# Reading a nanobody interface on an iron-sulfur cluster assembly protein

A cysteine, the very last residue of the target's chain, marks one edge of a binding site built mostly from β-strands. The target is an iron-sulfur cluster assembly accessory protein from Candidatus Methanollivieraceae, and the binder is a 114-residue nanobody. Nothing here has been made or tested: structures and binding effects alike are computed.

Target sequence: MVTVTNRAADEIKKILEEEGKEDRLLRIYLAEVDYNGPRYALKLEKGISEDDVKVERNGIGVVFERSLEIELKESQIDYIDDSCGSGFAVRDQNVGGCGYNCGSCGRC

Starting nanobody: QVQLVESGGGLVQAEGSLRLSCLVSGDDVFDGELGWYRQAPGKQREFVARINILQPIRYADSVRGRFTISKDNSKKTLYLQMGSLQPEDTAVYYCRLFDLGSYWGQGTQVTVSS

In silico complex, binder last:
Amino acid sequence: MVTVTNRAADEIKKILEEEGKEDRLLRIYLAEVDYNGPRYALKLEKGISEDDVKVERNGIGVVFERSLEIELKESQIDYIDDSCGSGFAVRDQNVGGCGYNCGSCGRC
Amino acid sequence: QVQLVESGGGLVQAEGSLRLSCLVSGDDVFDGELGWYRQAPGKQREFVARINILQPIRYADSVRGRFTISKDNSKKTLYLQMGSLQPEDTAVYYCRLFDLGSYWGQGTQVTVSS
């Protein structure tokens, strides 16, 4: 099951209010595939199709293509704010050595 | 239909600066993840920078600190401000919309003379 942290939910709500886009959903989509595997990205989405799955997590409408449901079931949307920048991240909760609390997985 | 049109390339001396623009056409595509790639003669196309309003900005190590990606939502234009240019930055620069189907512009040439 995809999850949304409390911090991420709060930050998304702020952005939706500031941008006047409270009717938008948070879409997770496959942005690219490289030697490290798939990279998922986020965008604000107006509508959904019959090929989409919509869920509600922590007060946030989240949408993704049905074909991604299995790959995303252990994914987490979190908000990061560190020396390398701030913003939302999609991470796999099952990745041990380079998990979000690792502190060493990204570079500036 | 999605269209990406780059401009702002040209000839510049080493240590100079240049700003590239990418006009993005299409409904709701400008809210997606956008970026720049480049391809030098005889080399593979390589990542330069990407920007997403929801996620941290990313740069290739070779350009970090010298290049700045930004966008102007009202003009639907993506920018790449290039500073401290060196001859190895010579390449065709491409604007990209990140999607599994990927959309690319036709590219703009940047030439840095020594």
């Amino acid at each position: 099951m995809v999850t949304v942290t409390n911090r991420a939910a709060d930050e998304i709500k702020k952005i939706l209010e500031e941008e006047g886009k409270e009717d938008r959903l948070l879409r997770i989509y496959l942005a690219e595939v490289d030697y490290n595997g798939p990279r998922y990205a986020l965008k604000l989405e107006k509508g959904i199709s019959e090929d989409d799955v919509k869920v509600e997590r922590n007060g946030i409408g989240v949408v993704f293509e049905r074909s991604l449901e299995i790959e995303l079931k252990e994914s987490q949307i979190d908000y990061i704010d560190d020396s390398c920048g701030s913003g939302f991240a999609v991470r796999d909760q099952n990745v041990g050595g380079c998990g979000y609390n690792c502190g060493s997985c990204g570079r500036c | 239909q999605v269209q990406l049109v780059e401009s702002g390339g040209g000839l510049v001396q080493a240590e100079g600066s240049l700003r590239l623009s990418c006009l993005v056409s299409g409904d709701d595509v400008f809210d997606g993840e956008l970026g720049w790639y480049r391809q030098a003669p005889g080399k593979q196309r390589e990542f330069v920078a990407r920007i997403n309003i929801l996620q941290p900005i990313r740069y290739a190590d070779s350009v970090r600190g010298r290049f700045t990606i930004s966008k102007d939502n009202s003009k639907k234009t993506l920018y790449l401000q290039m500073g401290s240019l060196q001859p190895e930055d010579t390449a065709v620069y491409y604007c990209r919309l990140f999607d599994l189907g990927s959309y690319w512009g036709q590219g703009t040439q940047v030439t840095v003379s020594s």

Numbering runs sequentially along each chain, without an antibody scheme. Each design is compared with the template, the best design so far, and substitutions are always in the binder.

## Design 1: E33Q

E33, in CDR1, forms a salt bridge with target R39. Should the binder carry E33Q, its predicted affinity will fall steeply. No reliable pose emerges. Glutamine keeps the shape of glutamate without the charge, so the charge probably matters, especially with the binder's own R50 close to R39.

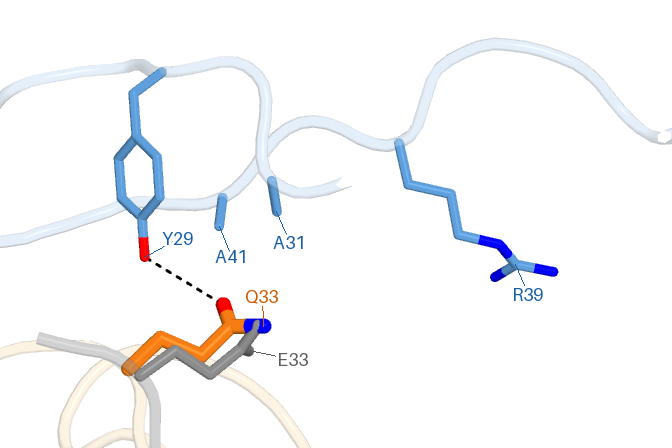
E33Q near target Y29, A31, R39 and A41, with the old side chain gray, the new one orange and target residues blue. Only one of the repeated predictions is pictured each time, with dashes for its possible hydrogen bonds; the text follows the consensus of the predictions, so the two can differ.

## Design 2: E33Y

E33Y replaces the same partner of R39 with an aromatic ring. The computed call is strongly unfavorable. Again the binder finds no dependable placement. Tyrosine can stack against arginine, but that apparently cannot replace an ion pair here.

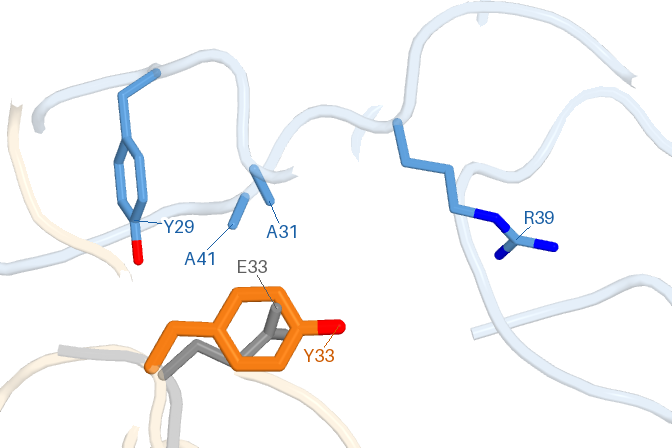
E33Y beside target Y29, A31, R39 and A41.

## Design 3: Q55N

Q55, in CDR2, rests against target A41 and L42 and hydrogen-bonds to the backbones of L42 and F88. Taken on its own, Q55N is predicted to disfavor binding heavily. The pose becomes uncertain. Asparagine offers the same amide on a shorter stalk, which suggests that reach matters.

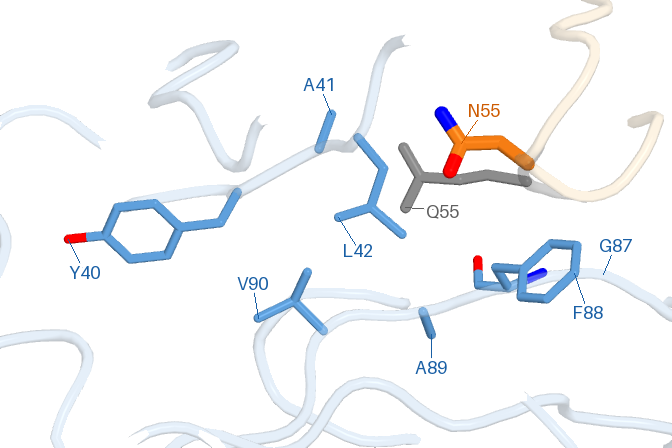
Q55N among target A41, L42 and F88.

## Design 4: N52S

N52, also in CDR2, hydrogen-bonds to the backbone of target L42. The N52S variant is modelled to bind about as tightly as the template. Serine makes no lasting contact, and the bond from Q55 to target F88 also disappears. Both bonds seem dispensable, and the template is unchanged.

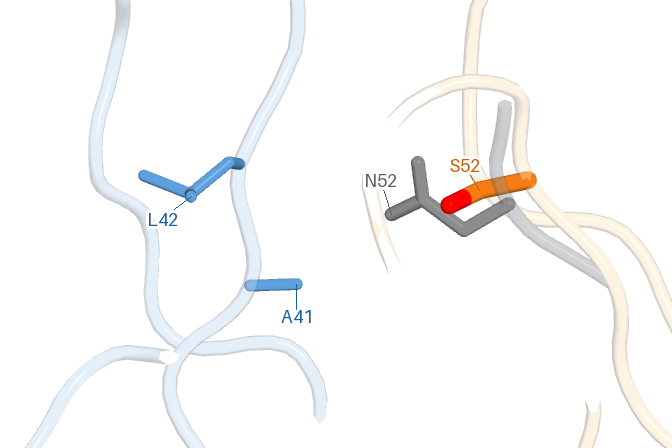
N52S next to target A41 and L42.

## Design 5: N52T

N52T puts threonine in place of that bond to L42. The thing to know is that it weakens the predicted interaction. Threonine likewise has no stable contact, but now the binder shifts. Since serine gives up the same bond harmlessly, the likelier problem is threonine's β-branch.

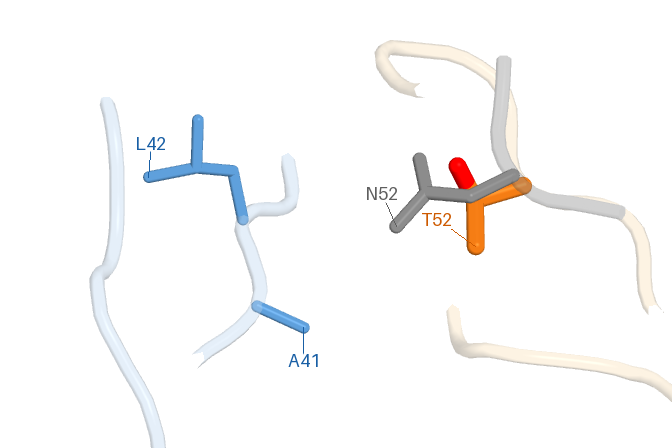
N52T next to target A41 and L42.

## Design 6: P56S

P56, in CDR2, lies against target I80, S86 and G87. P56S appears highly detrimental to predicted binding. Serine retains G87 and hydrogen-bonds to the F88 backbone, but the pose moves. Binder I53 picks up target L44, while L54 loses K43 and L44 and N52 loses its bond to L42. Proline probably both fits this surface and braces the loop.

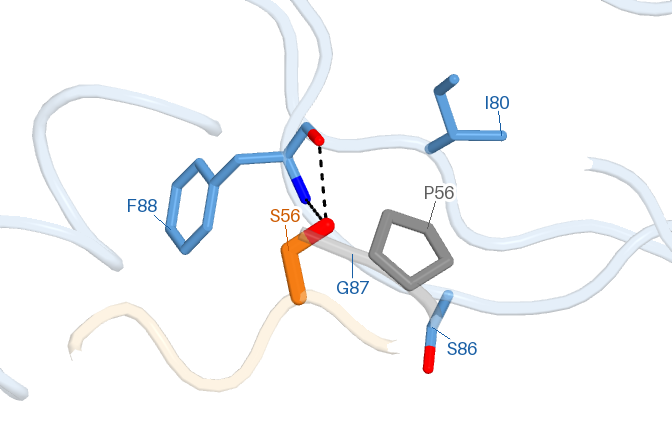
P56S against target I80, S86, G87 and F88.

## Design 7: Q55L

Q55L makes a hydrocarbon of the glutamine that bonds to the L42 and F88 backbones. Should the binder carry it, expected affinity will drop sharply. Leucine touches A41, L42 and F88, but the hydrogen bonds are gone, and binder L54 leaves target L44. Nonpolar contact seems poor compensation for leaving backbone groups without a partner.

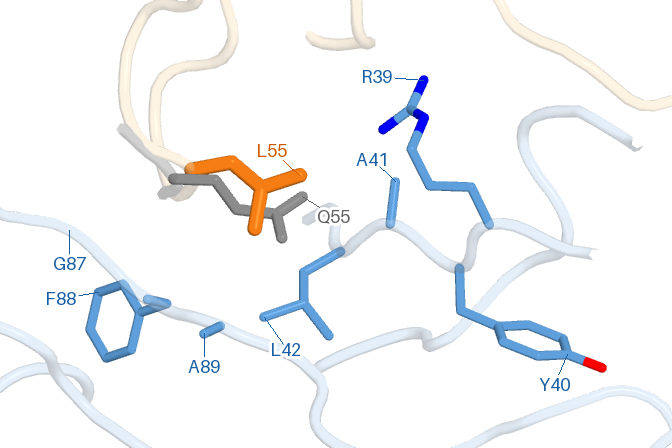
Q55L among target A41, L42 and F88.

## Design 8: I53R

I53, in CDR2, has no consistent contact with the target. For I53R, the computed call is favorable. Arginine forms a salt bridge with the helix residue E19, though it also approaches the positive K21. Binder L100 gains target Y29, while the bridge from D28 to target K46 and the bond from Q55 to F88 lapse. The gain could come from the new ion pair or from removing isoleucine. I53R joins the template.

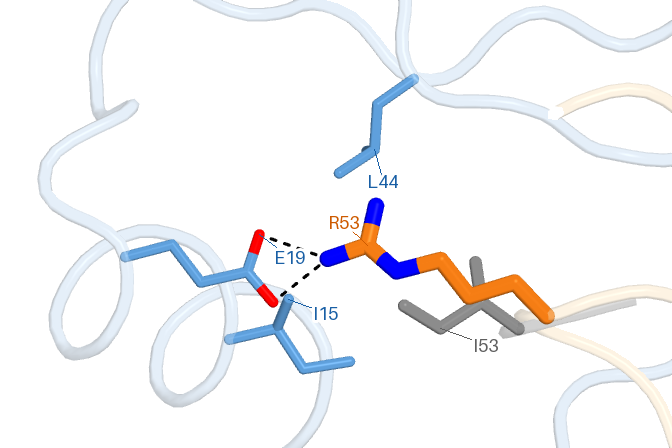
I53R facing target I15, E19 and L44.

## Design 9: P56D

In this template, P56 sits against target S86 and G87. Taken on its own, P56D is predicted to disfavor binding strongly. No trustworthy pose is found. Aspartate gives up the ring's rigidity and presumably brings charge to a surface that cannot pair it.

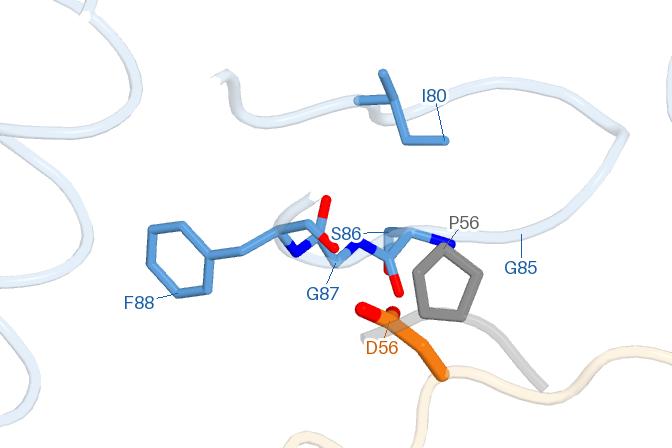
P56D laid onto the earlier design's pose, near target I80, S86 and G87.

## Design 10: R53S

R53 pairs with target E19 and lies near K21. The R53S variant is expected to bind about as tightly as the template. Serine makes no persistent contact, so the salt bridge is unlikely to explain design 8 alone. Perhaps a polar residue simply suits this position better than isoleucine. R53 stays.

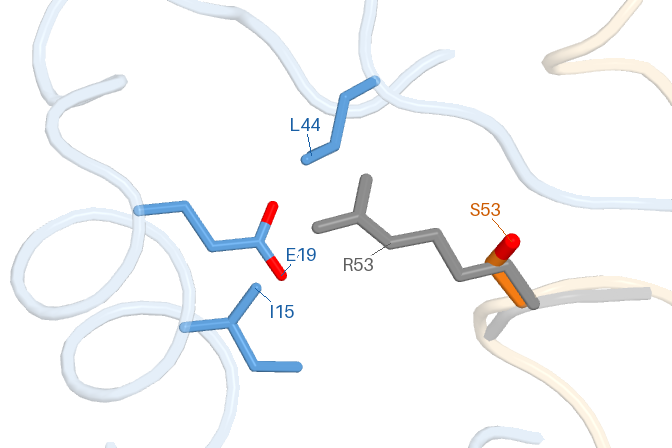
R53S facing target I15, E19 and L44.

## Design 11: L54F/F98M

L54, in CDR2, nestles against target L42, K43 and F88 and shares a main-chain hydrogen bond with F88. F98, in CDR3, touches target A31 and makes a backbone hydrogen bond to Y29. The point about L54F/F98M is that it weakens the modelled interaction.

Both new residues keep those contacts, and F54 adds I15, L26 and L44. Binder Q55 also gains a bond to the backbone of target Y40, and D99 meets target K43. These additions do not explain the decline, and neither substitution can be blamed separately.

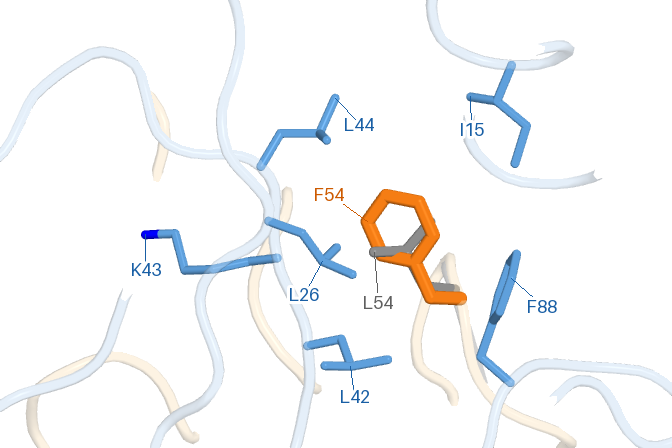
L54F among target I15, L26, L42, K43, L44 and F88.

## Design 12: G32A

G32, in CDR1, only grazes target Y29. G32A appears inconsequential for predicted binding. Alanine brushes Y29 just as lightly, so the methyl group seems to fit without adding anything. It is not adopted here.

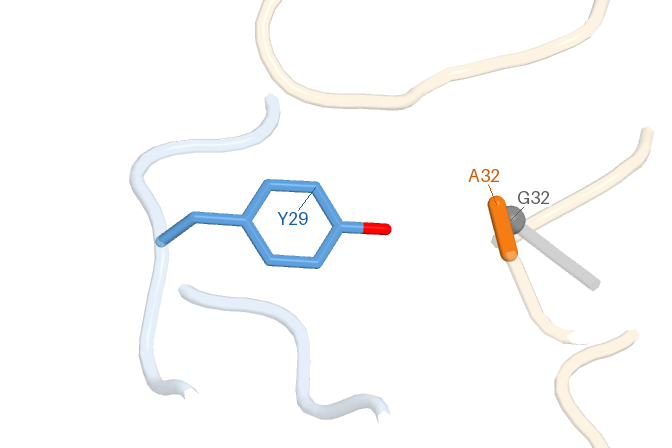
G32A beside target Y29.

## Design 13: F98L

F98 contacts target A31 and bonds through its backbone to Y29. Should the binder carry F98L, its predicted affinity will rise. Leucine preserves both interactions and also settles against Y29. A smaller, branched side chain probably fits this strand surface better than a flat ring. F98L joins I53R in the template.

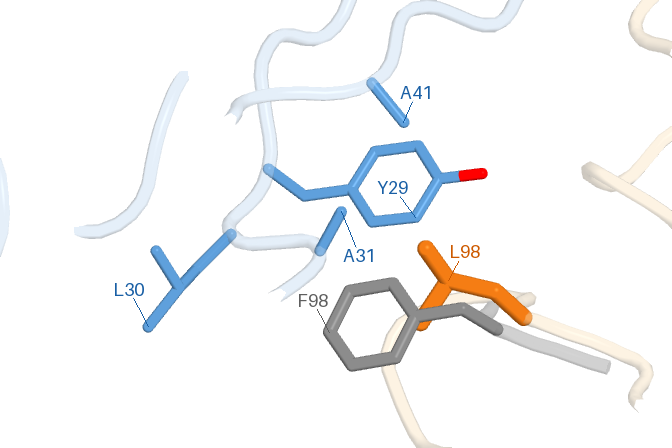
F98L against target Y29, L30, A31 and A41.

## Design 14: Q55E

Q55 now touches target A41 and L42 and bonds to the L42 backbone. For Q55E, the computed call is unfavorable. Glutamate keeps a hydrogen bond to L42 but loses the close packing. Its length is unchanged, so the likely cost is holding a charge against a largely nonpolar patch.

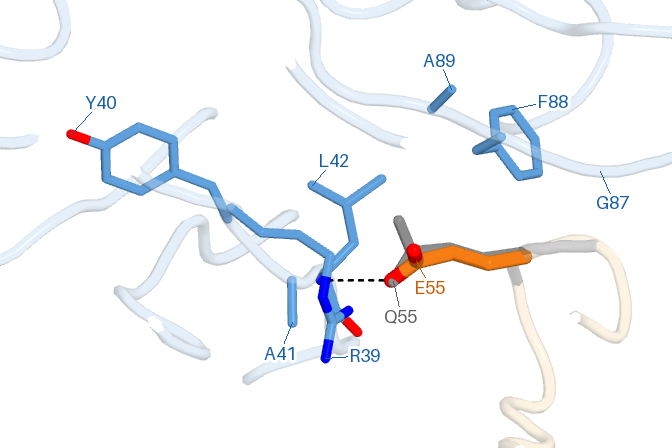
Q55E among target A41, L42 and F88.

## Design 15: D99G

D99, in CDR3, forms a salt bridge with target K43. Taken on its own, D99G appears roughly neutral for modelled binding. Glycine makes a main-chain hydrogen bond with target A31, the E33 backbone bonds to Y29, and P56 reaches G85. Binder R96 loses its bond to A31, but two like-charge approaches also vanish: R96 to target R39 and R53 to target K21. Gains and losses plausibly cancel, and D99 stays.

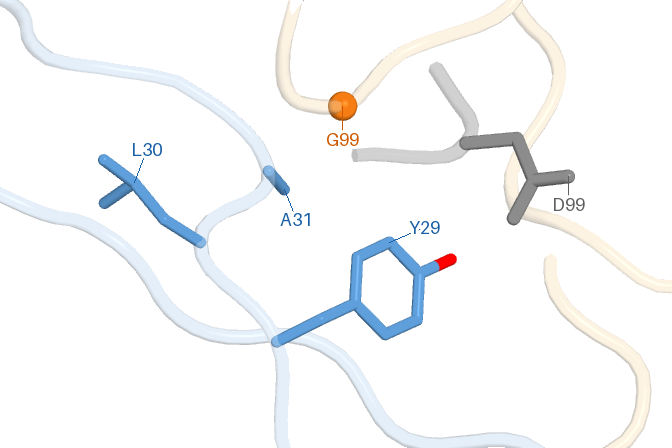
D99G near target Y29, L30 and A31, with the old binder laid onto the new pose.

## Design 16: V29A/G32A

In CDR1, binder V29 has no regular target contact, and G32 skims target Y29. The V29A/G32A variant is predicted to bind more tightly than the template. Neither alanine adds a contact, and binder Y37 loses a hydrogen bond to target E32, so the contacts leave the gain unexplained. G32A alone was neutral on an earlier template, but V29A is untested alone, and the two may shape the loop together. Both are carried forward.

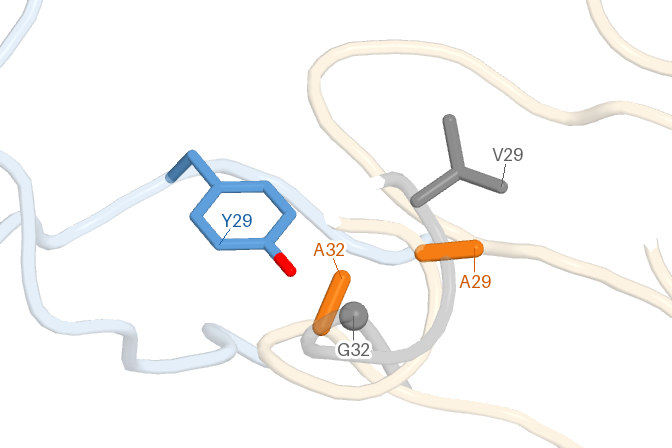
V29A/G32A with target Y29.

## Design 17: P56Q

P56 lies against target I80, S86 and G87 in this template. The thing to know about P56Q is that it greatly weakens the predicted interaction. No credible pose results. A long, flexible side chain probably cannot reproduce the compact fit of proline, even when uncharged.

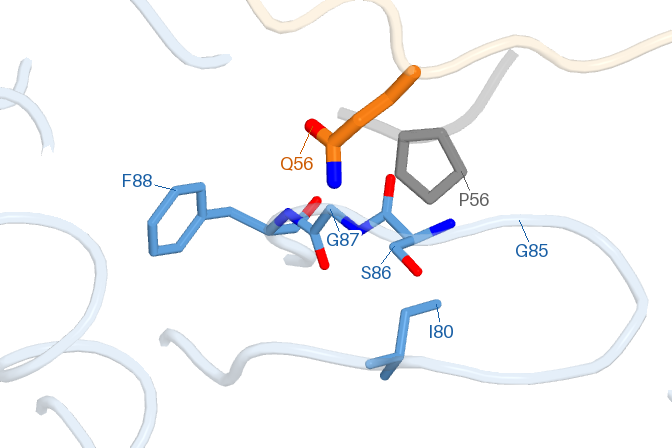
P56Q laid onto the earlier design's pose, near target I80, S86 and G87.

## Design 18: P56E

P56E brings glutamate to the same patch of I80, S86 and G87. It appears severely detrimental to computed binding. The placement is again unresolved. Short, long, neutral and acidic replacements all fare poorly, pointing to loss of the proline ring as the shared cause.

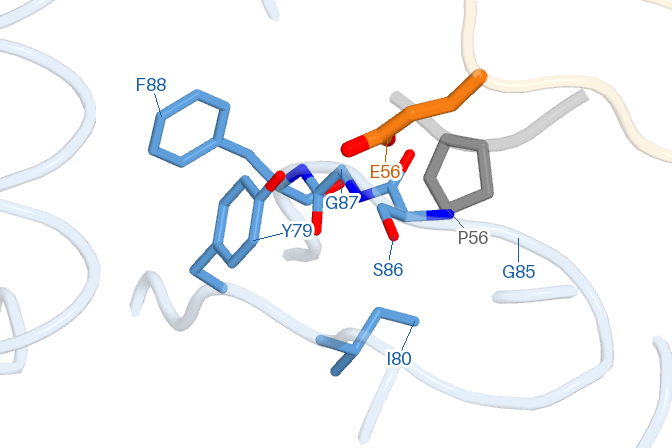
P56E laid onto the earlier design's pose, near target I80, S86 and G87.

## Design 19: Q55V/D99Q

Q55 contacts target A41 and L42 and bonds to the L42 backbone, while D99 pairs with target K43. Should the binder carry Q55V/D99Q, its expected affinity will fall a long way. Valine touches only F88, and Q99 makes glancing contact with Y29 and K43. Earlier results at these positions make Q55V the likelier cause, though this design does not separate the two.

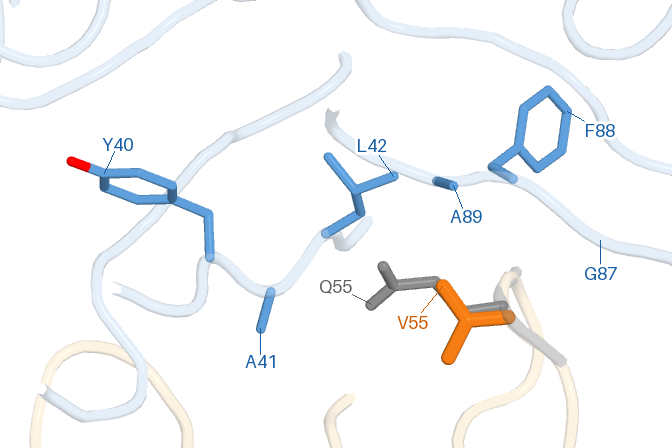
Q55V among target A41, L42 and F88.

## The resulting binder

The best design overall is design 16, which carries V29A/G32A/I53R/F98L. It is predicted to bind far better than the starting nanobody, with a confidently modelled interface.

Final sequence: QVQLVESGGGLVQAEGSLRLSCLVSGDDAFDAELGWYRQAPGKQREFVARINRLQPIRYADSVRGRFTISKDNSKKTLYLQMGSLQPEDTAVYYCRLLDLGSYWGQGTQVTVSS

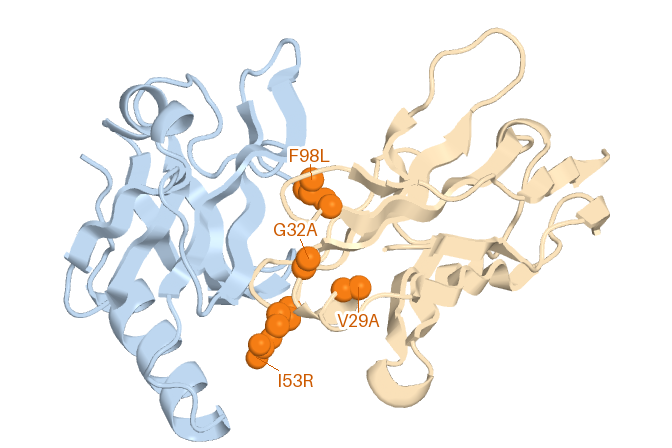
The whole final complex, with the target pale blue, the binder pale orange and side chains that differ from the start as orange spheres.

## What this target wants

The predictions favor an interface carried by three binder residues: an acidic E33 opposite target R39, a neutral, full-length Q55 at the L42 backbone, and P56 against I80, S86 and G87. Between the latter two positions and the helix, L54 supplies nonpolar contact and a main-chain bond to target F88, though it is never varied alone.

Around this core, they favor leucine over phenylalanine at binder position 98, against target Y29 and A31, and alanines at binder positions 29 and 32 together. Position 53 accepts arginine or serine, position 52 asparagine or serine, and position 99 aspartate or glycine, so the salt bridges to target E19 and K43 look optional.

The changes to avoid, by these predictions, are removing the charge at 33, placing threonine at 52, making 55 shorter, nonpolar or acidic, and replacing the proline at 56. Extra contacts alone, as with L54F/F98M, do not ensure better predicted binding.